# Building a minibinder against a DUF2383 protein from Nannocystis

The target is a DUF2383 domain-containing protein from the bacterium Nannocystis; the "DUF" label marks a domain of unknown function. The sequence used here may be just one domain of it.

Target sequence: MATASTPDRDDPPETLTRLLRAELSAVETYRGALARLDGRAAGARLRQICVDHSRAVQVLRGLLLRHGEAAPASTAGREPIAEERGGDELVATVHALRDHEARQVEAYRRALADPALTPQVKAMIRSDLLRRSEAHVPTLEAMLEAG

The binder is a 79-residue minibinder. The structures and binding outcomes described here were all computed, and none was measured in a laboratory.

Starting design: SKEELLELILIIAQDFFDDEDIDEDYFGDIDVDKYGDIELAEKILRKVYDTKADEGKSGEYSFKDLLFVFEFRYEPELA

This is the structural model for those sequences.
């Protein structure tokens, strides 16, 4: 039997809020990485990925507003991305970014399976957000291989 | 411009159906200057959607879902 949760009020889906916080954290992390890469060729690729995350923030905020809920204003809460411990900052940073992107792909795939999300929301996730996140992983892996 | 709008419509359709073969043939003989941007997009995307639905390729998505995706890409940039 499929169980459907109907919100009692206009509360936003918890899944969209979690995805938005992850995208906000990603934007902050990519901006920090770009500041360290200052002028390197790898910066162009990271800048494009940062743009993708900034757009994802806008999409998720729009989806939450259509559910009648204010979008979160901060990354406060869970799992900060950029927790570097020193060492070779570039390689460690790109590895952390790649791991985050892989987790984000899984989060978007889980959202597509979430019965609380409407087909319209899932269409946006599948055709924009997931496709972009899936592309980021091999981009970052190629950067690590070019070394 | 209407050329930019038509390109956006194709990109959205191609992404929505994961189908690079969607092209200008779906514009048909439509007079692009006769319609506003939203009405034009609706007419073209309806034709794409109906064709893909007849082929069994729409999955669980409705035409409203496709038009909804268009709205998010159109409003900030094509006012």
């Amino acid at each position: 039997m499929a169980t459907a949760s109907t919100p009692d009020r206009d509360d936003p889906p918890e899944t969209l809020t979690r995805l938005l916080r992850a995208e906000l954290s990603a934007v902050e992390t990519y901006r920090g990485a770009l500041a360290r890469l200052d002028g390197r060729a790898a910066g162009a690729r990271l800048r494009q990925i940062c743009v993708d995350h900034s757009r994802a923030v806008q999409v998720l905020r729009g989806l939450l507003l259509r559910h009648g809920e204010a979008a979160p204003a901060s990354t406060a809460g869970r799992e900060p991305i950029a927790e570097e411990r020193g060492g070779d900052e570039l390689v460690a940073t790109v590895h952390a970014l790649r791991d985050h992107e892989a987790r984000q792909v899984e989060a978007y795939r889980r959202a597509l399976a979430d019965p609380a999300l409407t087909p319209q929301v899932k269409a946006m996730i599948r055709s924009d957000l997931l496709r972009r996140s899936e592309a980021h992983v091999p981009t970052l892996e190629a950067m690590l291989e070019a070394g | 411009s209407k050329e930019e709008l038509l390109e956006l419509i194709l990109i959205i359709a191609q992404d929505f159906f994961d189908d690079e073969d969607i092209d200008e043939d779906y514009f048909g003989d439509i007079d692009v200057d006769k319609y506003g941007d939203i009405e034009l997009a609706e007419k073209i995307l309806r034709k794409v959607y109906d064709t893909k639905a007849d082929e069994g390729k729409s999955g669980e998505y409705s035409f409203k879902d496709l038009l909804f995706v268009f709205e998010f890409r159109y409003e900030p940039e094509l006012a």

The site lies on the target's helices. It mixes a greasy strip (V59, L63, A123, M124) with many arginines (R55, R66, R126, R131, R132) and one nearby acid, D128.

The starting binder met this surface with three segments. From helix 1, D15 formed a salt bridge with target R132, and the backbone of F16 hydrogen-bonded to R126. From loops, D18 paired with R131, and Y61 lay against K122, A123 and R126. From helix 3, D65, F68, V69 and F72 covered the greasy strip and its edges, while R73 paired with D128 despite having R55 and R132 close by.

Each mutant below was built on the best design up to that point, called the template.

## 1. D15Y and D65E

The D15Y, D65E mutant was predicted to be a weaker binder than the template, so the starting design stayed in place. In the template, D15 on helix 1 formed a salt bridge with target R132, and D65 on helix 3 rested against P119. The model gave no reliable placement for either new side chain. Tyrosine has no negative charge to offer an arginine, which may have contributed, but the two mutations were not separated.

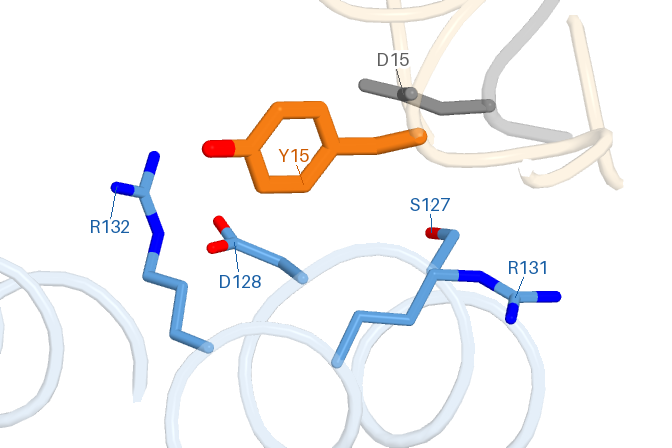
D15Y in close-up, with the old side chain gray, the new one orange and target residues S127, D128, R131 and R132 blue. Here and below, any dashes link polar atoms that lie close in one sampled model; the description keeps to bonds found in a majority of the models.

## 2. F16Y, E71W and R73W

The F16Y, E71W, R73W form of the binder was predicted to grip the target less tightly, and the template was kept. F16 had contributed a backbone hydrogen bond to R126, E71 had only grazed R66, and R73 had paired with D128. None of the replacements was placed with confidence. Tryptophan at 73 cannot form the salt bridge to D128, a plausible part of the loss, though three changes came together.

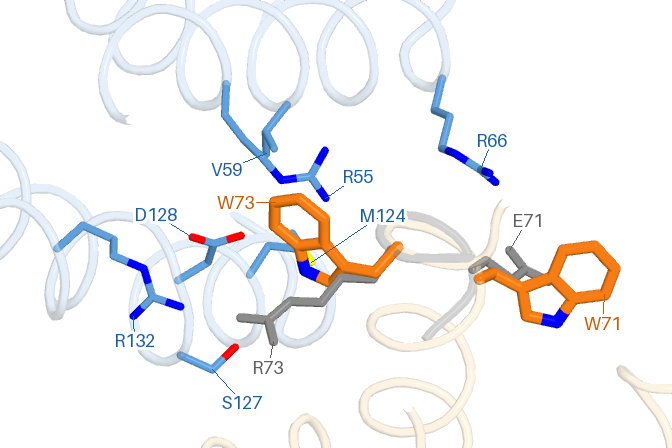
R73W and E71W laid onto the earlier design's pose, near target residues R55, V59, R66, M124, S127, D128 and R132.

## 3. D15N and F72I

Against the target, the D15N, F72I mutant was predicted to perform far better than the template, and it became the new template. On helix 1, N15 gave up the salt bridge to R132 and instead hydrogen-bonded to R131 and lay against it. On helix 3, I72 kept F72's contacts with L63, R66 and M124, swapping G62 for V59. R73 now also touched R55, and P76 touched Q58. The smaller isoleucine may have suited the greasy strip better, but the gain belongs to the pair.

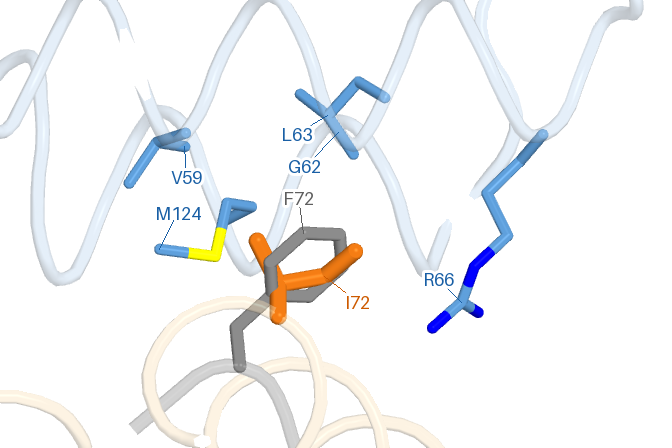
F72I beside target residues V59, G62, L63, R66 and M124.

## 4. S58L, Y61R and R73Y

By the model's reckoning, the S58L, Y61R, R73Y mutant was a far weaker binder than the template, which was retained. S58, in a loop, had no steady contact to lose. Y61 had covered A123 and R126, and R73 had held D128. The new side chains had no trustworthy pose. Arginine at 61 would put positive charge near R126, and tyrosine at 73 would remove the charge that paired with D128; either could have hurt.

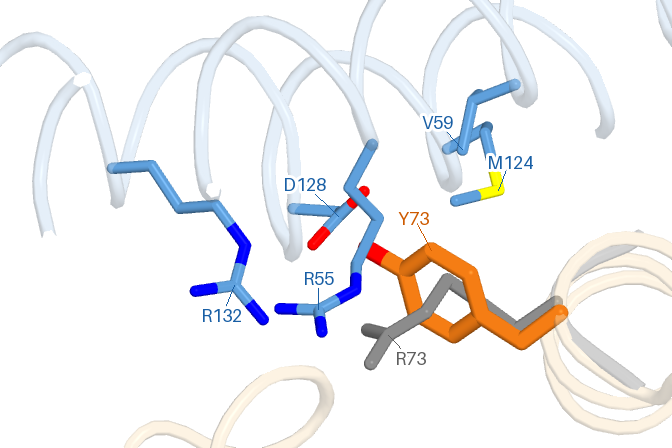
R73Y laid onto the earlier design's pose, near target residues R55, V59, M124, D128 and R132.

## 5. Y61L and I72L

For the binder carrying Y61L and I72L, association with the target was predicted to be strongly disfavored relative to the template, so neither mutation was carried forward. Y61 had lain against A123 and R126, and I72 against V59, L63, R66 and M124. Neither leucine was modelled in a dependable position. Both are greasy, so lost greasiness at 72 is not the explanation; side-chain shape may matter, but the pair leaves the blame unassigned.

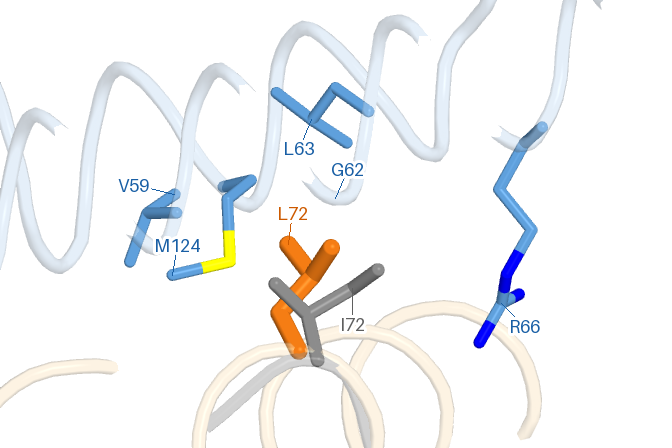
I72L laid onto the earlier design's pose, near target residues V59, G62, L63, R66 and M124.

## 6. F16A

With F16A, the predicted association of this binder with the target seemed to deteriorate, and the template stood. This mutation was made alone, so the result belongs to position 16. F16 had made a backbone hydrogen bond to R126 and touched S127; A16 kept no steady contact. New contacts appeared elsewhere, including a salt bridge from binder E77 to target R61, but they did not make up the difference. The lost bulk of the phenylalanine probably mattered.

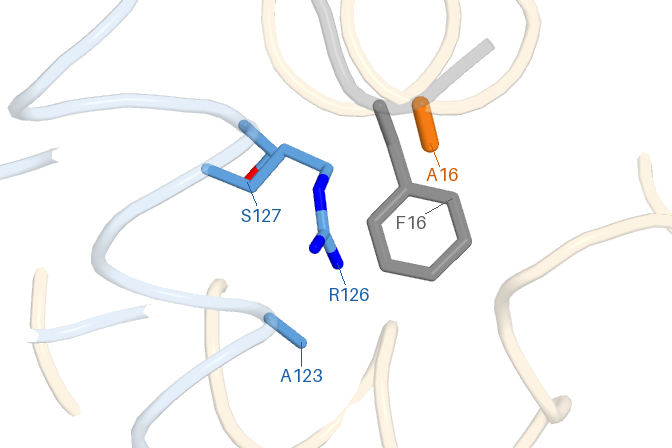
F16A beside target residues A123, R126 and S127.

## 7. N15H and D18E

The N15H, D18E mutant was predicted to be a much weaker binder than the template, which remained unchanged. H15 still lay against R131 but lost asparagine's hydrogen bond to it. In the loop after helix 1, E18 kept the negative charge on a longer side chain, and its salt bridge moved from R131 to R126. R73 also lost its contact with R55. Charge alone did not preserve the predicted binding, though the two mutations cannot be told apart.

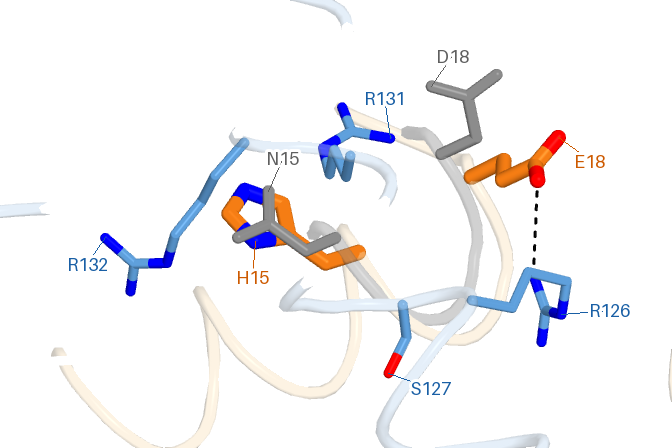
N15H and D18E beside target residues R126, S127, R131 and R132.

## 8. Y61Q and V69L

The Y61Q, V69L form of the binder was predicted to grip the target far less tightly, and the template was kept. Y61 had covered A123 and R126, while V69 on helix 3 had sat against A123 and M124. The model could not place either replacement with confidence. Glutamine lacks tyrosine's aromatic ring, and leucine is larger than valine; either change might have disturbed the fit around A123.

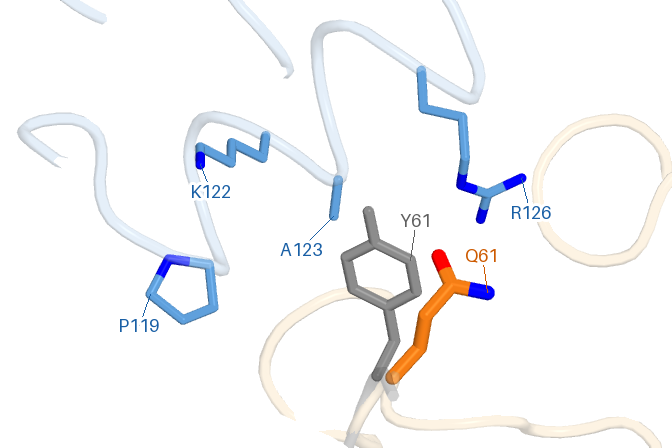
Y61Q laid onto the earlier design's pose, near target residues P119, K122, A123 and R126.

## 9. K64Y and D65H

Against the target, the K64Y, D65H mutant was predicted to perform far worse than the template, so both positions kept their residues. K64, at the start of the helix 3 contact region, had only brushed Q120, and D65 had rested against the same residue. Neither new side chain had a firm modelled position. Both are bulky rings, which may have been hard to fit at this edge, but no contacts are available to test that.

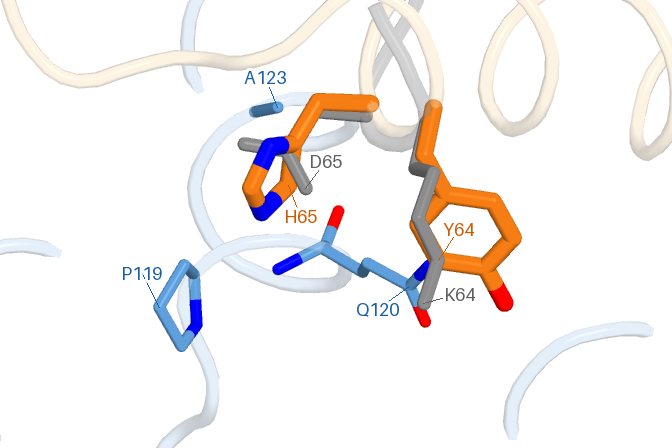
D65H and K64Y laid onto the earlier design's pose, near target residues P119, Q120 and A123.

## 10. E77D

By the model's reckoning, the E77D mutant was a stronger binder than the template, and D77 was carried forward. The mutation was made alone, near the end of helix 3. E77 had formed a salt bridge with target R55, whereas the shorter D77 only grazed L65. Meanwhile I72 gained contact with G62. A lost salt bridge would not suggest an improvement, so the contacts do not explain this result.

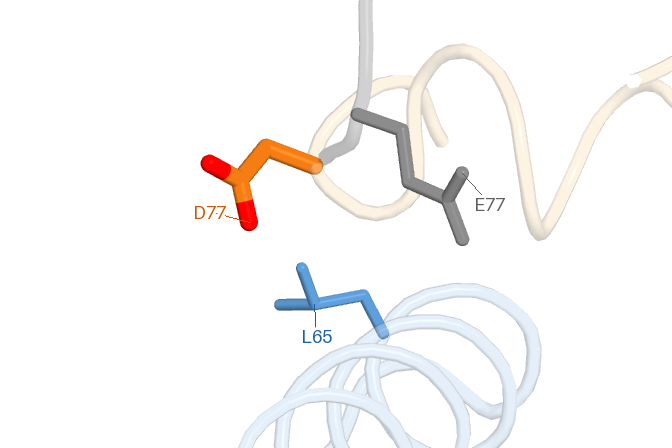
E77D, with the old binder laid onto the new pose, beside target residue L65.

## 11. E3K and P76V

For the binder carrying E3K and P76V, association with the target was predicted to be favored over the template, and both mutations were kept. Position 3, on helix 1, had no steady target contact before or after. On helix 3, P76 had touched Q58, and V76 touched both Q58 and V59. D77 now formed a salt bridge with R55, while I72 lost its contact with G62. Valine's greasy side chain suits V59, a likely but unproven source of the gain.

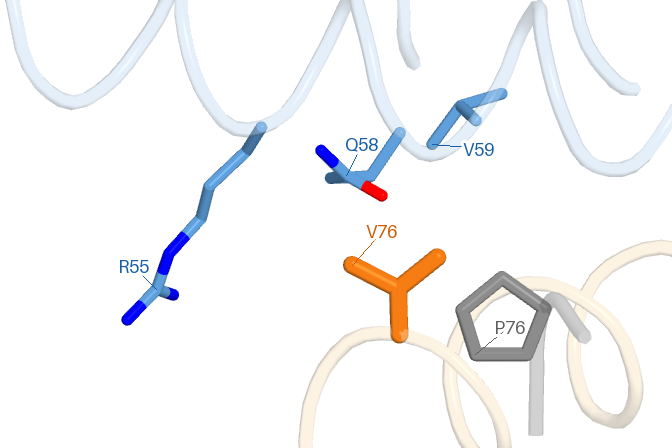
P76V, with the old binder laid onto the new pose, beside target residues R55, Q58 and V59.

## 12. Q14R

With Q14R, the predicted association of this binder with the target seemed to hold, and the template was left as it was. Q14 sits on helix 1 but had no steady contact with the target, and neither did R14. The added positive charge apparently lay too far from the interface to matter much.

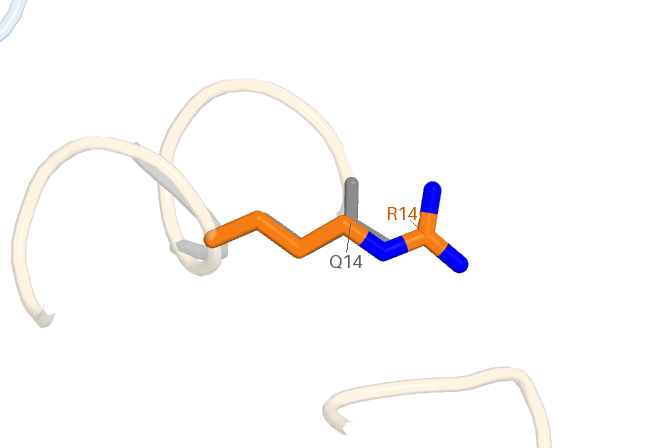
Q14R in close-up, with no target residue near enough to be drawn.

## 13. F16I and D77E

The F16I, D77E mutant was predicted to be a far weaker binder than the template, which was retained. I16 touched A123 and S127 but lost the backbone hydrogen bond to R126. E77 exchanged the salt bridge with R55 for one with R132, and came close to the like-charged D128. D18's salt bridge with R126 also disappeared. Several new contacts formed, including one from Y61 to R126, yet the prediction still fell. Repulsion from D128 may have contributed.

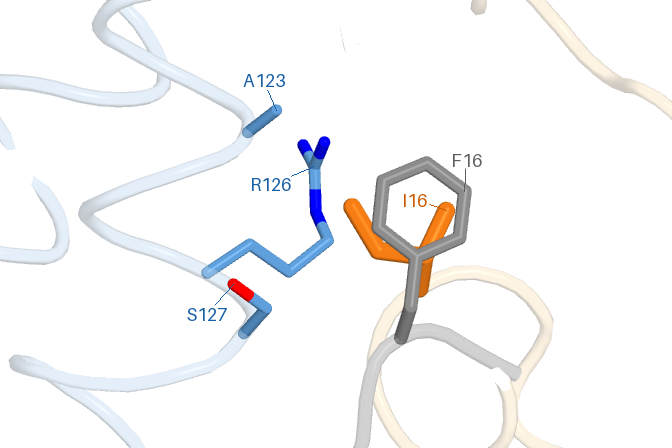
F16I beside target residues A123, R126 and S127.

## 14. I12T, G36S and A79Q

The I12T, G36S, A79Q form of the binder was predicted to grip the target more tightly, and all three mutations entered the template. None of these positions, on helix 1, in a loop and at the chain's end, had a steady target contact before or after. The one recorded change at the interface was a loss, R73's contact with M124. The contacts therefore offer no reason for the gain, and it cannot be assigned to any one mutation.

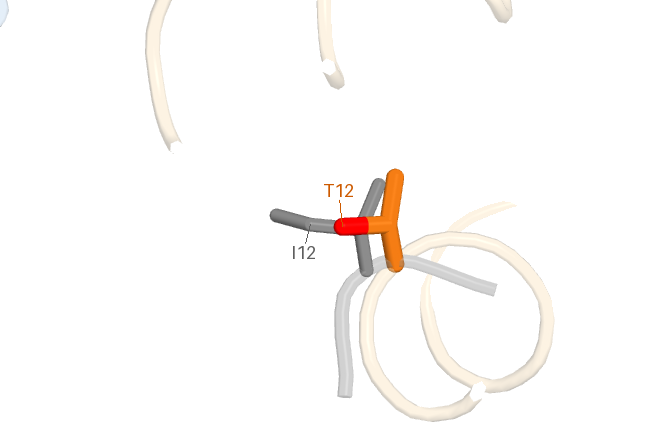
I12T in close-up, with no target residue near enough to be drawn.

## 15. I11T, V48I and V76I

Against the target, the I11T, V48I, V76I mutant was predicted to perform about on par with the template, so the template did not change. Positions 11 and 48, on helices 1 and 2, had no steady contact with the target in either form. I76 still touched Q58 but exchanged V59 for R55. Valine and isoleucine are similar greasy side chains, which fits the small effect.

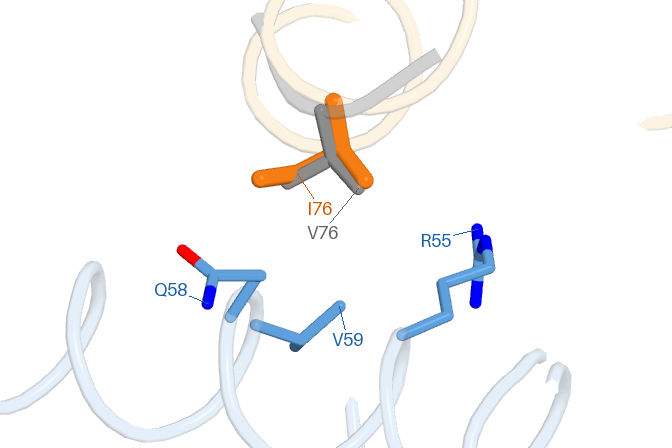
V76I beside target residues R55, Q58 and V59.

## 16. F16N and I72Y

By the model's reckoning, the F16N, I72Y mutant was a far weaker binder than the template, which stayed in place. N16 kept the backbone hydrogen bond to R126 and added one to S127. Y72 kept all of I72's contacts, added G62, and hydrogen-bonded to the backbone of G62 and L63. Even so, E75 lost its salt bridge with R66. Extra contacts did not bring better predicted binding; the larger, more polar side chain at 72 may have fitted poorly.

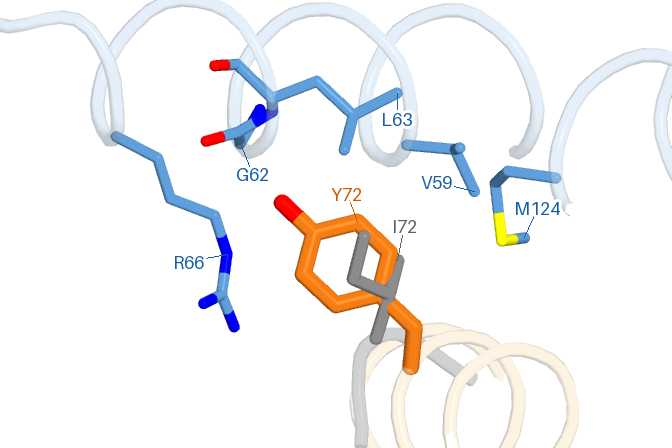
I72Y beside target residues V59, G62, L63, R66 and M124.

## 17. N15D and I72F

For the binder carrying N15D and I72F, association with the target was predicted to be strongly disfavored relative to the template, so N15 and I72 remained. This mutant restored the starting residues at both positions. D15 only grazed R126, S127 and R131, without N15's hydrogen bond to R131. F72 kept I72's contacts and added G62, but E75 again lost its salt bridge with R66. The result agrees with the earlier gain from the opposite pair, still without separating the two positions.

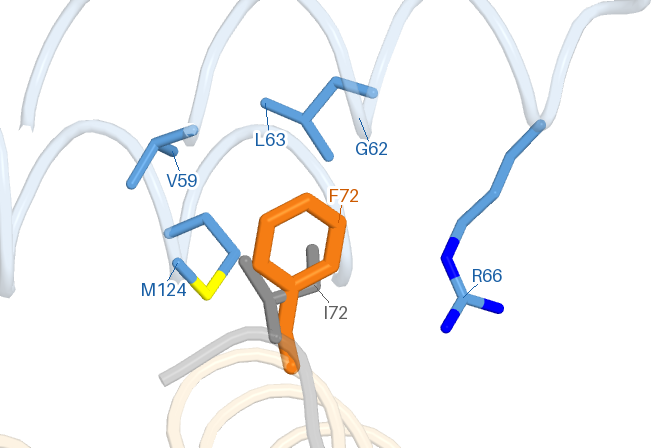
I72F beside target residues V59, G62, L63, R66 and M124.

## The final design

The best design was the template carrying D15N, F72I, E77D, E3K, P76V, I12T, G36S and A79Q. It was predicted to bind far better than the starting design.

Final design: SKKELLELILITAQNFFDDEDIDEDYFGDIDVDKYSDIELAEKILRKVYDTKADEGKSGEYSFKDLLFVFEIRYEVDLQ

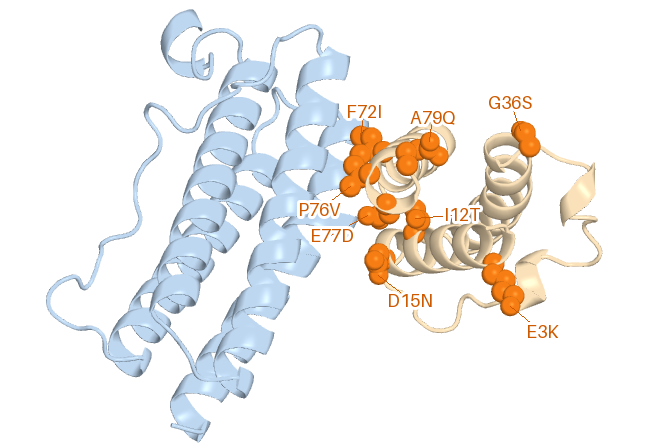
The whole final complex, with the target pale blue, the binder pale orange and the side chains that differ from the start shown as orange spheres.

## What this target wants from a binder

The predictions favor a greasy face on helix 3, framed by charges that match the target's. At 72, isoleucine was the best choice tried; leucine, tyrosine and phenylalanine all appeared in much weaker mutants, though always with a second mutation. At 76, valine or isoleucine served about equally well. F68 and V69 cover the same strip; F68 was never varied, and V69L appeared only in a losing pair.

Around the arginines, the predictions favor acids at 18, 75 and 77, with aspartate preferred over glutamate at 77. Position 15 is an exception: asparagine did better than aspartate, tyrosine or histidine, though never in isolation. R73 is best left to pair with D128.

At 16, keep phenylalanine: alanine alone weakened the prediction, and no other replacement tried came out ahead. Keep Y61 as well, since arginine, leucine and glutamine each appeared in far weaker mutants, always in company.

What to avoid is bulk at 72, loss of the positive charge at 73, and judging a mutant by its number of contacts. Some gains came with no new contact at the mutated positions, and some losses came with several.